Scientist: The target is a TonB C-terminal domain-containing protein from Verrucomicrobiota bacterium: MIWPLIRGIMLRGICISTLITSQPLKAYPVRILGPSNWSSSAVDAHGVRHSGRQYKGENSPWMDDAIKTVKPEYGYTERAHRVGGFGLYRVMLDLKTGAVTKVTLIQSTGVPALDDNAMKALHQWLWKPGRWKEVDVPIAFLPFNR

The starting minibinder is: NDDEDDEELIDRMLSIIPLVLAAANGEADKEEAEEAAREFIASLTPEQREQFELVYKASRGMFTSAGALAFYNRILRLFQ

All structures and binding outcomes here are model predictions, with nothing measured experimentally. What do the binder mutations E27W and V55K do in the first trial?

Colleague: Predicted affinity falls sharply, and the variant has no reliable docked position. The binder loses loop residue E27, which pairs with target R53, and puts a charge at helix 3's V55, which rests against target F86, L142 and F144. Burying lysine there is probably costly, but either mutation could be responsible.

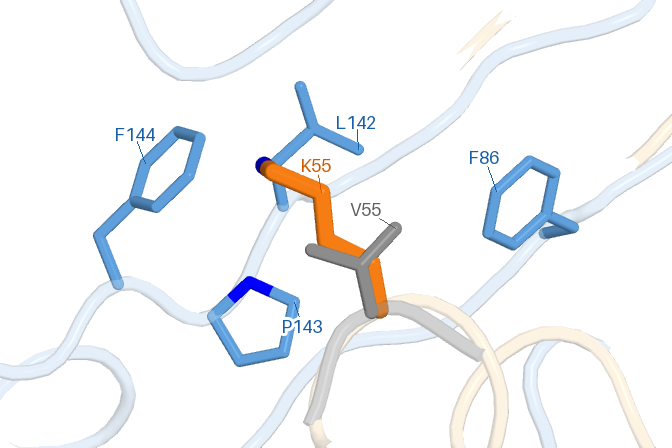
V55K overlaid on the parent's pose near target F86, L142, P143 and F144, with the old side chain gray, the new orange and target residues blue. These views use one predicted model apiece and draw its polar contacts as dashes; a bond that most other predictions lack is treated as absent in the text.

Scientist: What about L14M, E27L and Q51F?

Colleague: This variant is far less likely to bind, by the model, which cannot place it with confidence. In the parent, helix 1's L14 nestles among target R31, L33, F86 and L142, and helix 3's Q51 touches target F144. Methionine and phenylalanine may fit poorly, and the R53 pairing is again impossible.

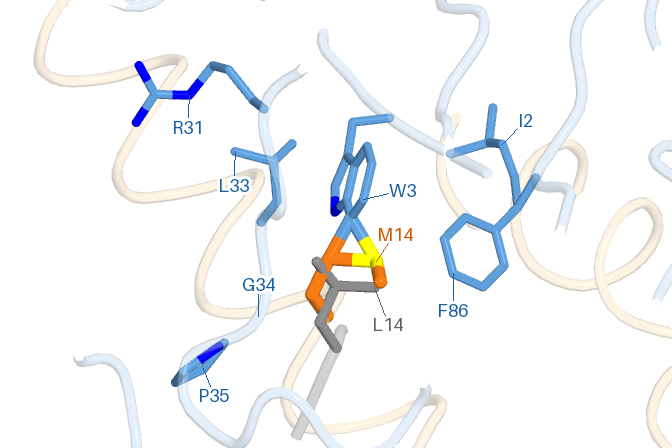
L14M, with target residues including R31, L33 and F86.

Scientist: And I10L, N25R and Q51W?

Colleague: Predicted affinity drops steeply, again without a dependable pose. Binder I10, in helix 1, lies against target R31 and F144, while N25 has no lasting contact. Tryptophan at 51 may crowd F144, though this trial cannot single it out.

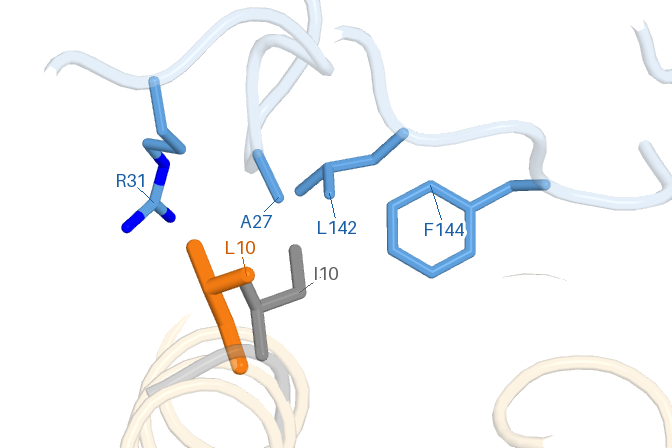
I10L overlaid on the parent's pose near target A27, R31, L142 and F144.

Scientist: Next come E7N, D11E and A58Q.

Colleague: By the model, binding becomes much less likely. Helix 1's E7 and D11 both form salt bridges with target R31; N7 keeps only a hydrogen bond, and E11 loses steady contact. In helix 3, Q58 adds target G84 to alanine's contacts with F86 and P143. Weaker charge pairing or crowding could explain the loss.

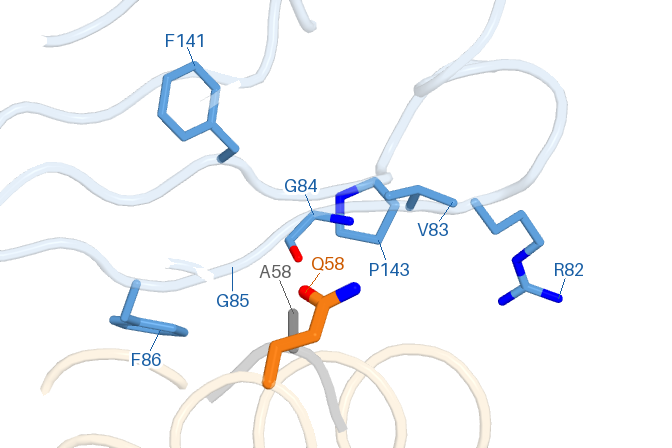
A58Q, with target residues including G84, F86 and P143.

Scientist: How do N25Q and M62L fare?

Colleague: Predicted affinity rises, making this the parent. Binder position 25 still has no steady partner. In helix 3, M62 touches target F86 and Q107, whereas L62 lies against W38 and F86. Leucine plausibly suits that aromatic pair, although the mutations are not tested separately.

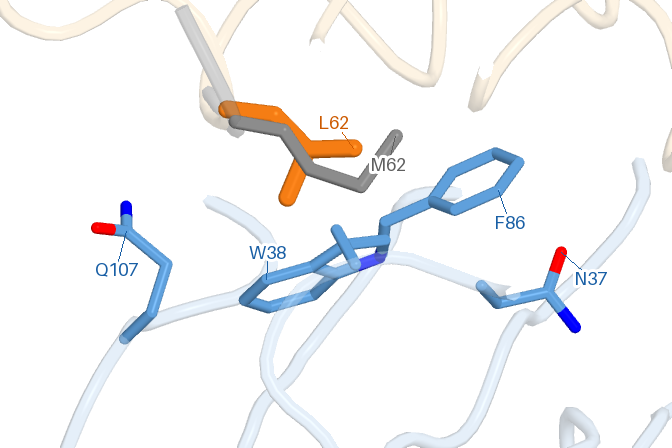
M62L beside target N37, W38, F86 and Q107.

Scientist: What follows from I10K and L62W?

Colleague: The design is much less likely to bind, by the model, despite broader contacts. Binder W62 reaches target S39, G87, L88 and Q107 and hydrogen-bonds to the F86 backbone. But K10 puts a positive charge near target R31, and binder A58 loses target G84 and P143. Repulsion or excess bulk may outweigh the additions.

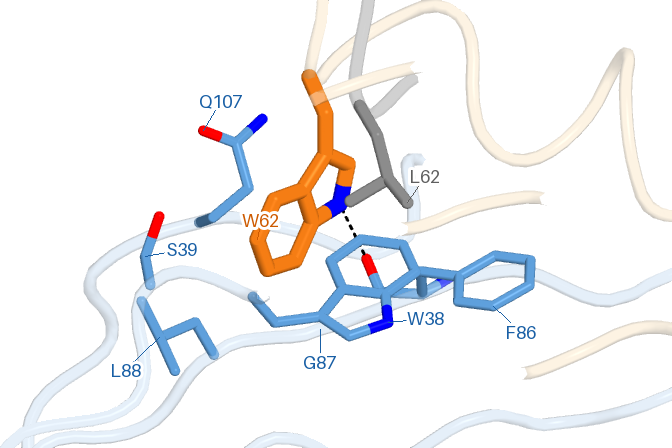
L62W, with target residues including W38, F86 and Q107.

Scientist: Suppose we take D6E, Q51D and L54A.

Colleague: Predicted affinity goes up, and all three carry forward. Binder D51 keeps touching target F144 and adds salt bridges to R82 and R146, a natural match for an acid. Helix 1's E6 retains the bridge to R146 but leaves F144. In helix 3, the smaller A54 keeps target R82 and gives up P143.

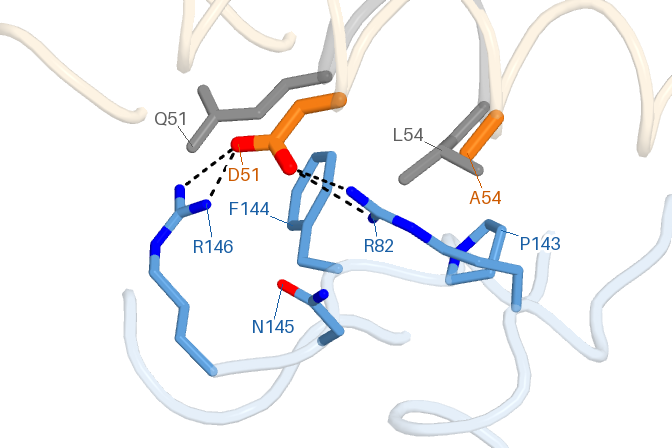
Q51D and L54A, with target residues including R82, F144 and R146.

Scientist: What happens with D11G and L14K?

Colleague: There is a large fall in predicted affinity, and the model finds no convincing placement. Binder D11 has no steady contact in this parent, but glycine can destabilize a helix. Lysine at 14 would bring charge among target L33, F86 and L142, beside positive R31. Either could hurt.

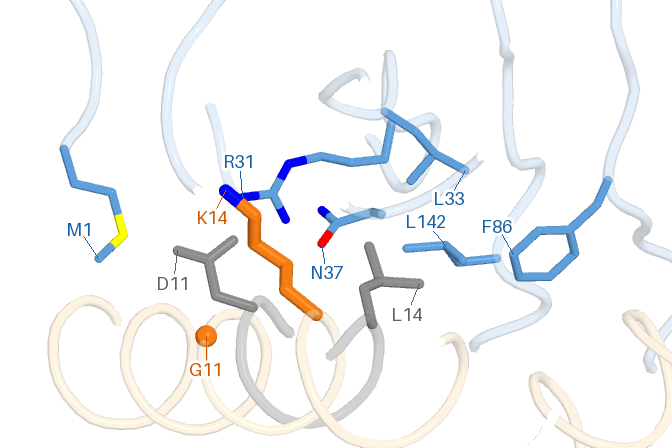
L14K and D11G overlaid on the parent's pose, with target residues including R31, L33, F86 and L142.

Scientist: And P18F alone?

Colleague: That is more likely to bind, by the model, and becomes the parent. Helix 1's proline touches only target N37, while phenylalanine also reaches L33, W38 and F86. The ring probably fills a hydrophobic patch, and removing proline may steady the helix. Binder E6 and E7 also gain backbone-mediated hydrogen bonds with target A27 and R31, respectively.

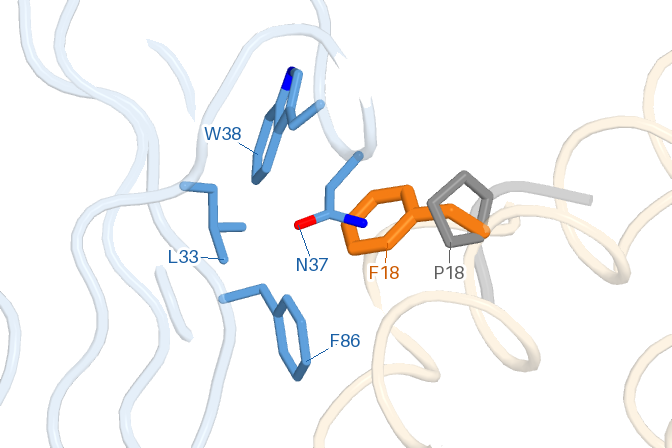
P18F beside target L33, N37, W38 and F86.

Scientist: What does D51Q do?

Colleague: Predicted affinity falls. Binder Q51 still touches target F144, but the salt bridges to R82 and R146 disappear, as do those new hydrogen bonds. This single reversal suggests that the negative charge at 51 matters.

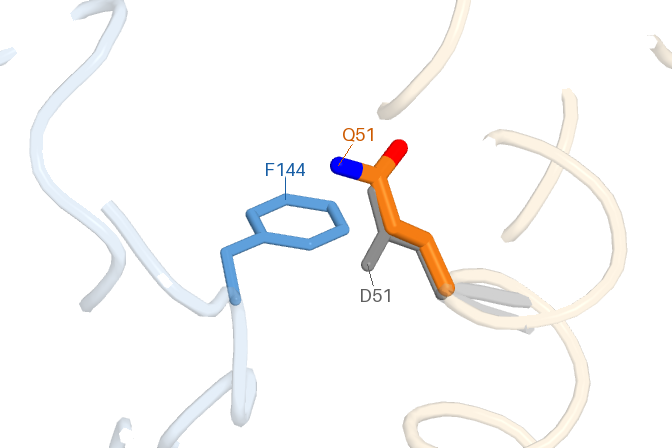
D51Q near target F144, with the parent overlaid on the new pose.

Scientist: How about L62P?

Colleague: By the model, it is less likely to bind. Binder P62 leaves target W38 and F86 and touches only Q107, while neighboring G61 loses its backbone hydrogen bond to Q107. Proline probably distorts the helix as well as removing leucine's hydrophobic contact.

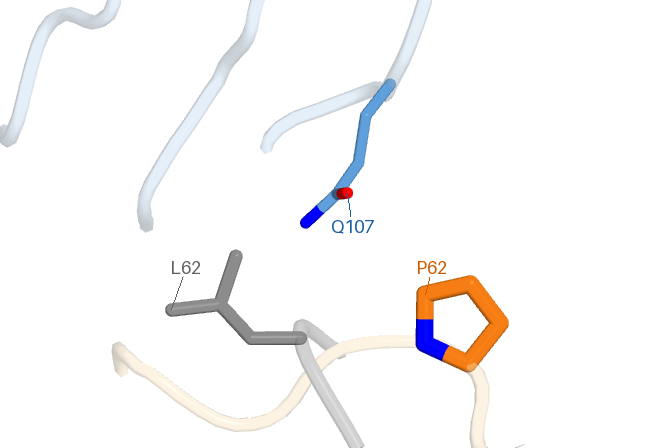
L62P near target Q107, with the parent overlaid on the new pose.

Scientist: And M13L with L62Q?

Colleague: Predicted affinity falls a long way. Helix 1's position 13 touches target F144 with either side chain. Binder Q62 keeps target W38 and F86 and adds hydrogen bonds to Q107 and the F86 backbone. A polar amide may suit those rings poorly, but the contacts do not clearly explain so large a drop.

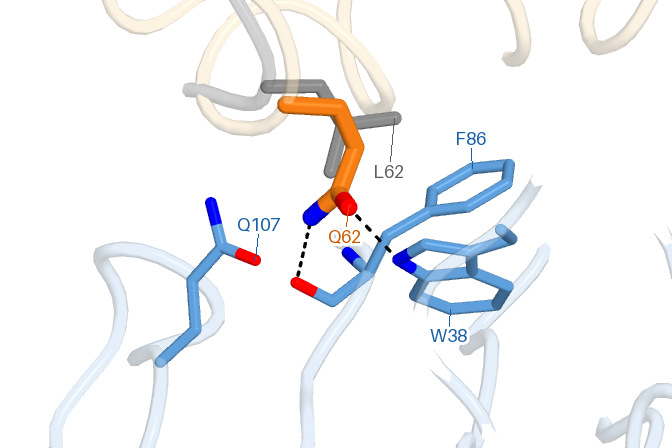
L62Q beside target W38, F86 and Q107.

Scientist: What about E47Q?

Colleague: Predicted affinity is essentially unchanged, so the parent stays. Helix 3's E47 only grazes target R146, and glutamine just brushes R82 and N145. This charge appears dispensable.

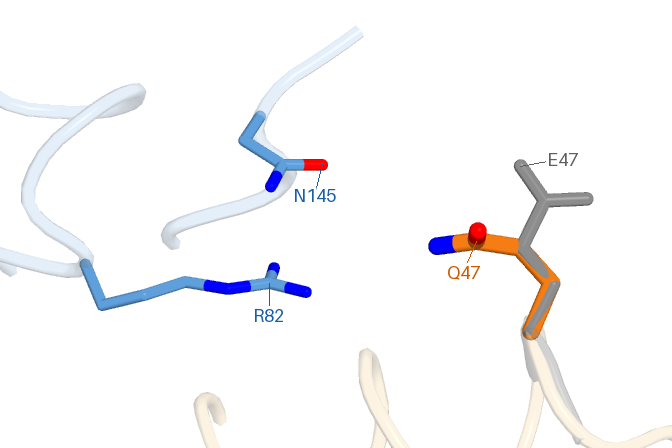
E47Q near target R82 and N145, with the parent overlaid on the new pose.

Scientist: What is the effect of A58L?

Colleague: Binding is far less likely, by the model. Leucine adds target G85 and F86 to alanine's contacts with G84 and P143, yet binder A54 loses target R82. A larger side chain probably wedges helix 3 away, which would also fit the trial containing A58Q.

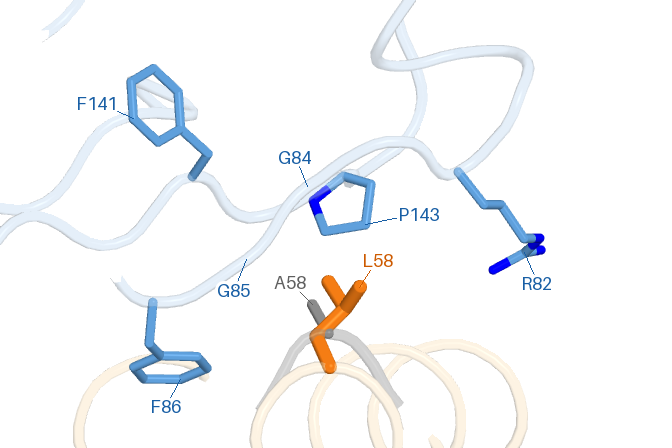
A58L, with target residues including G84, G85, F86 and P143.

Scientist: Then I10N and F18W?

Colleague: Together they lower predicted affinity greatly. Binder N10 keeps target F144 and hydrogen-bonds to R146, but leaves R31. Binder W18 loses target W38, and V55 loses target F86. Both mutations may disturb the hydrophobic fit.

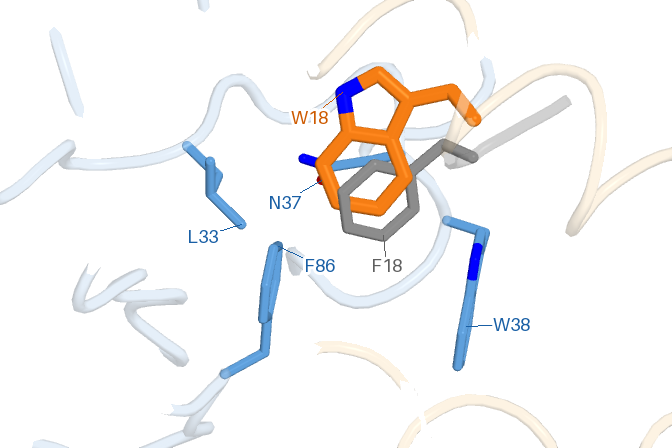
F18W beside target L33, N37, W38 and F86.

Scientist: How does E50Q compare?

Colleague: It is about as likely to bind, by the model, and is not kept. Either side chain at this helix 3 position only skims target R82, so the charge seems to contribute little.

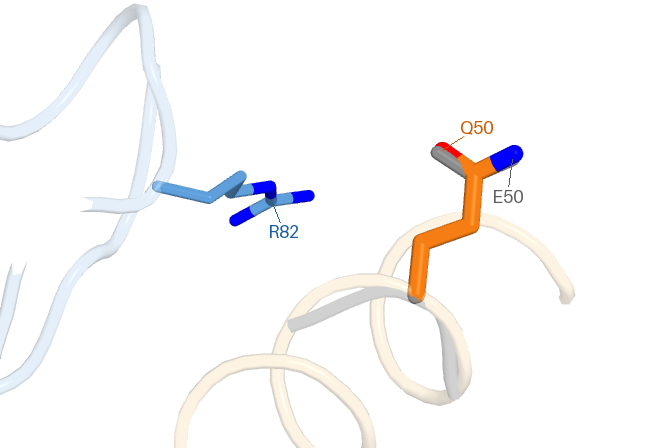
E50Q near target R82.

Scientist: And I17V, A54L and L62M?

Colleague: Predicted affinity declines sharply. Helix 1's V17 loses isoleucine's faint contact with target F86, and binder M62 retains target W38 and F86. Binder L54 regains target P143, while D51 loses its bridge to R82. Leucine may obstruct that pairing, though the trial does not isolate it.

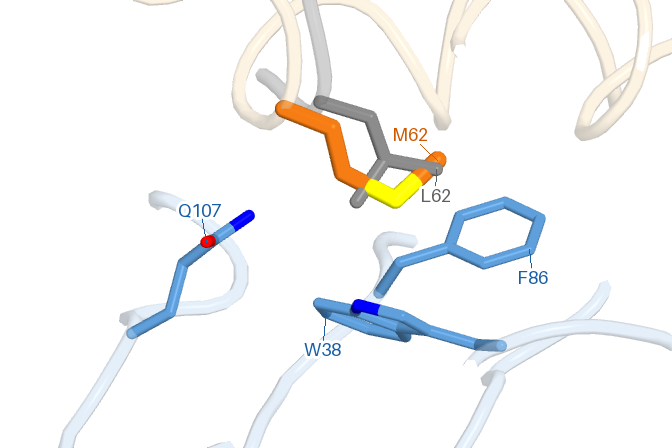
L62M beside target W38, F86 and Q107.

Scientist: Which design is best overall?

Colleague: The parent established by P18F, which is far more likely to bind than the start, by the model. It carries D6E, P18F, N25Q, Q51D, L54A and M62L: NDDEDEEELIDRMLSIIFLVLAAAQGEADKEEAEEAAREFIASLTPEQREDFEAVYKASRGLFTSAGALAFYNRILRLFQ

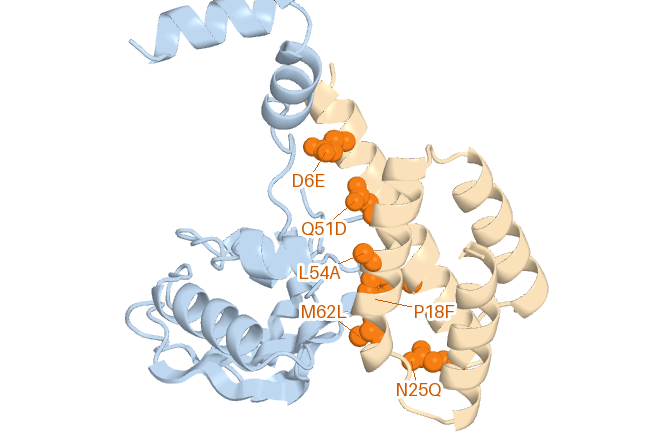
The final complex, with the target pale blue, the binder pale orange and side chains differing from the start as orange spheres.

Scientist: So what does this target want from a binder?

Colleague: The predictions favor a hydrophobic center bordered by acids. Binder F18 and L62 cover target W38 and F86, while I10, M13, L14 and V55 meet the surface formed by target L33, F86, L142 and F144. Binder D51 pairs with target R82 and R146, E6 with R146, E7 and D11 with R31, and E27 with R53. Alanine suits binder position 58, and perhaps 54, while the charges at 47 and 50 seem optional.

The clearest things to avoid are bulk at 58, proline at 62 and losing the acid at 51. Lysine at 10, 14 or 55 also looks unfavorable, though it appears only alongside other mutations. Throughout, the predictions favor side chains that fit the space and match its chemistry over those that merely add contacts.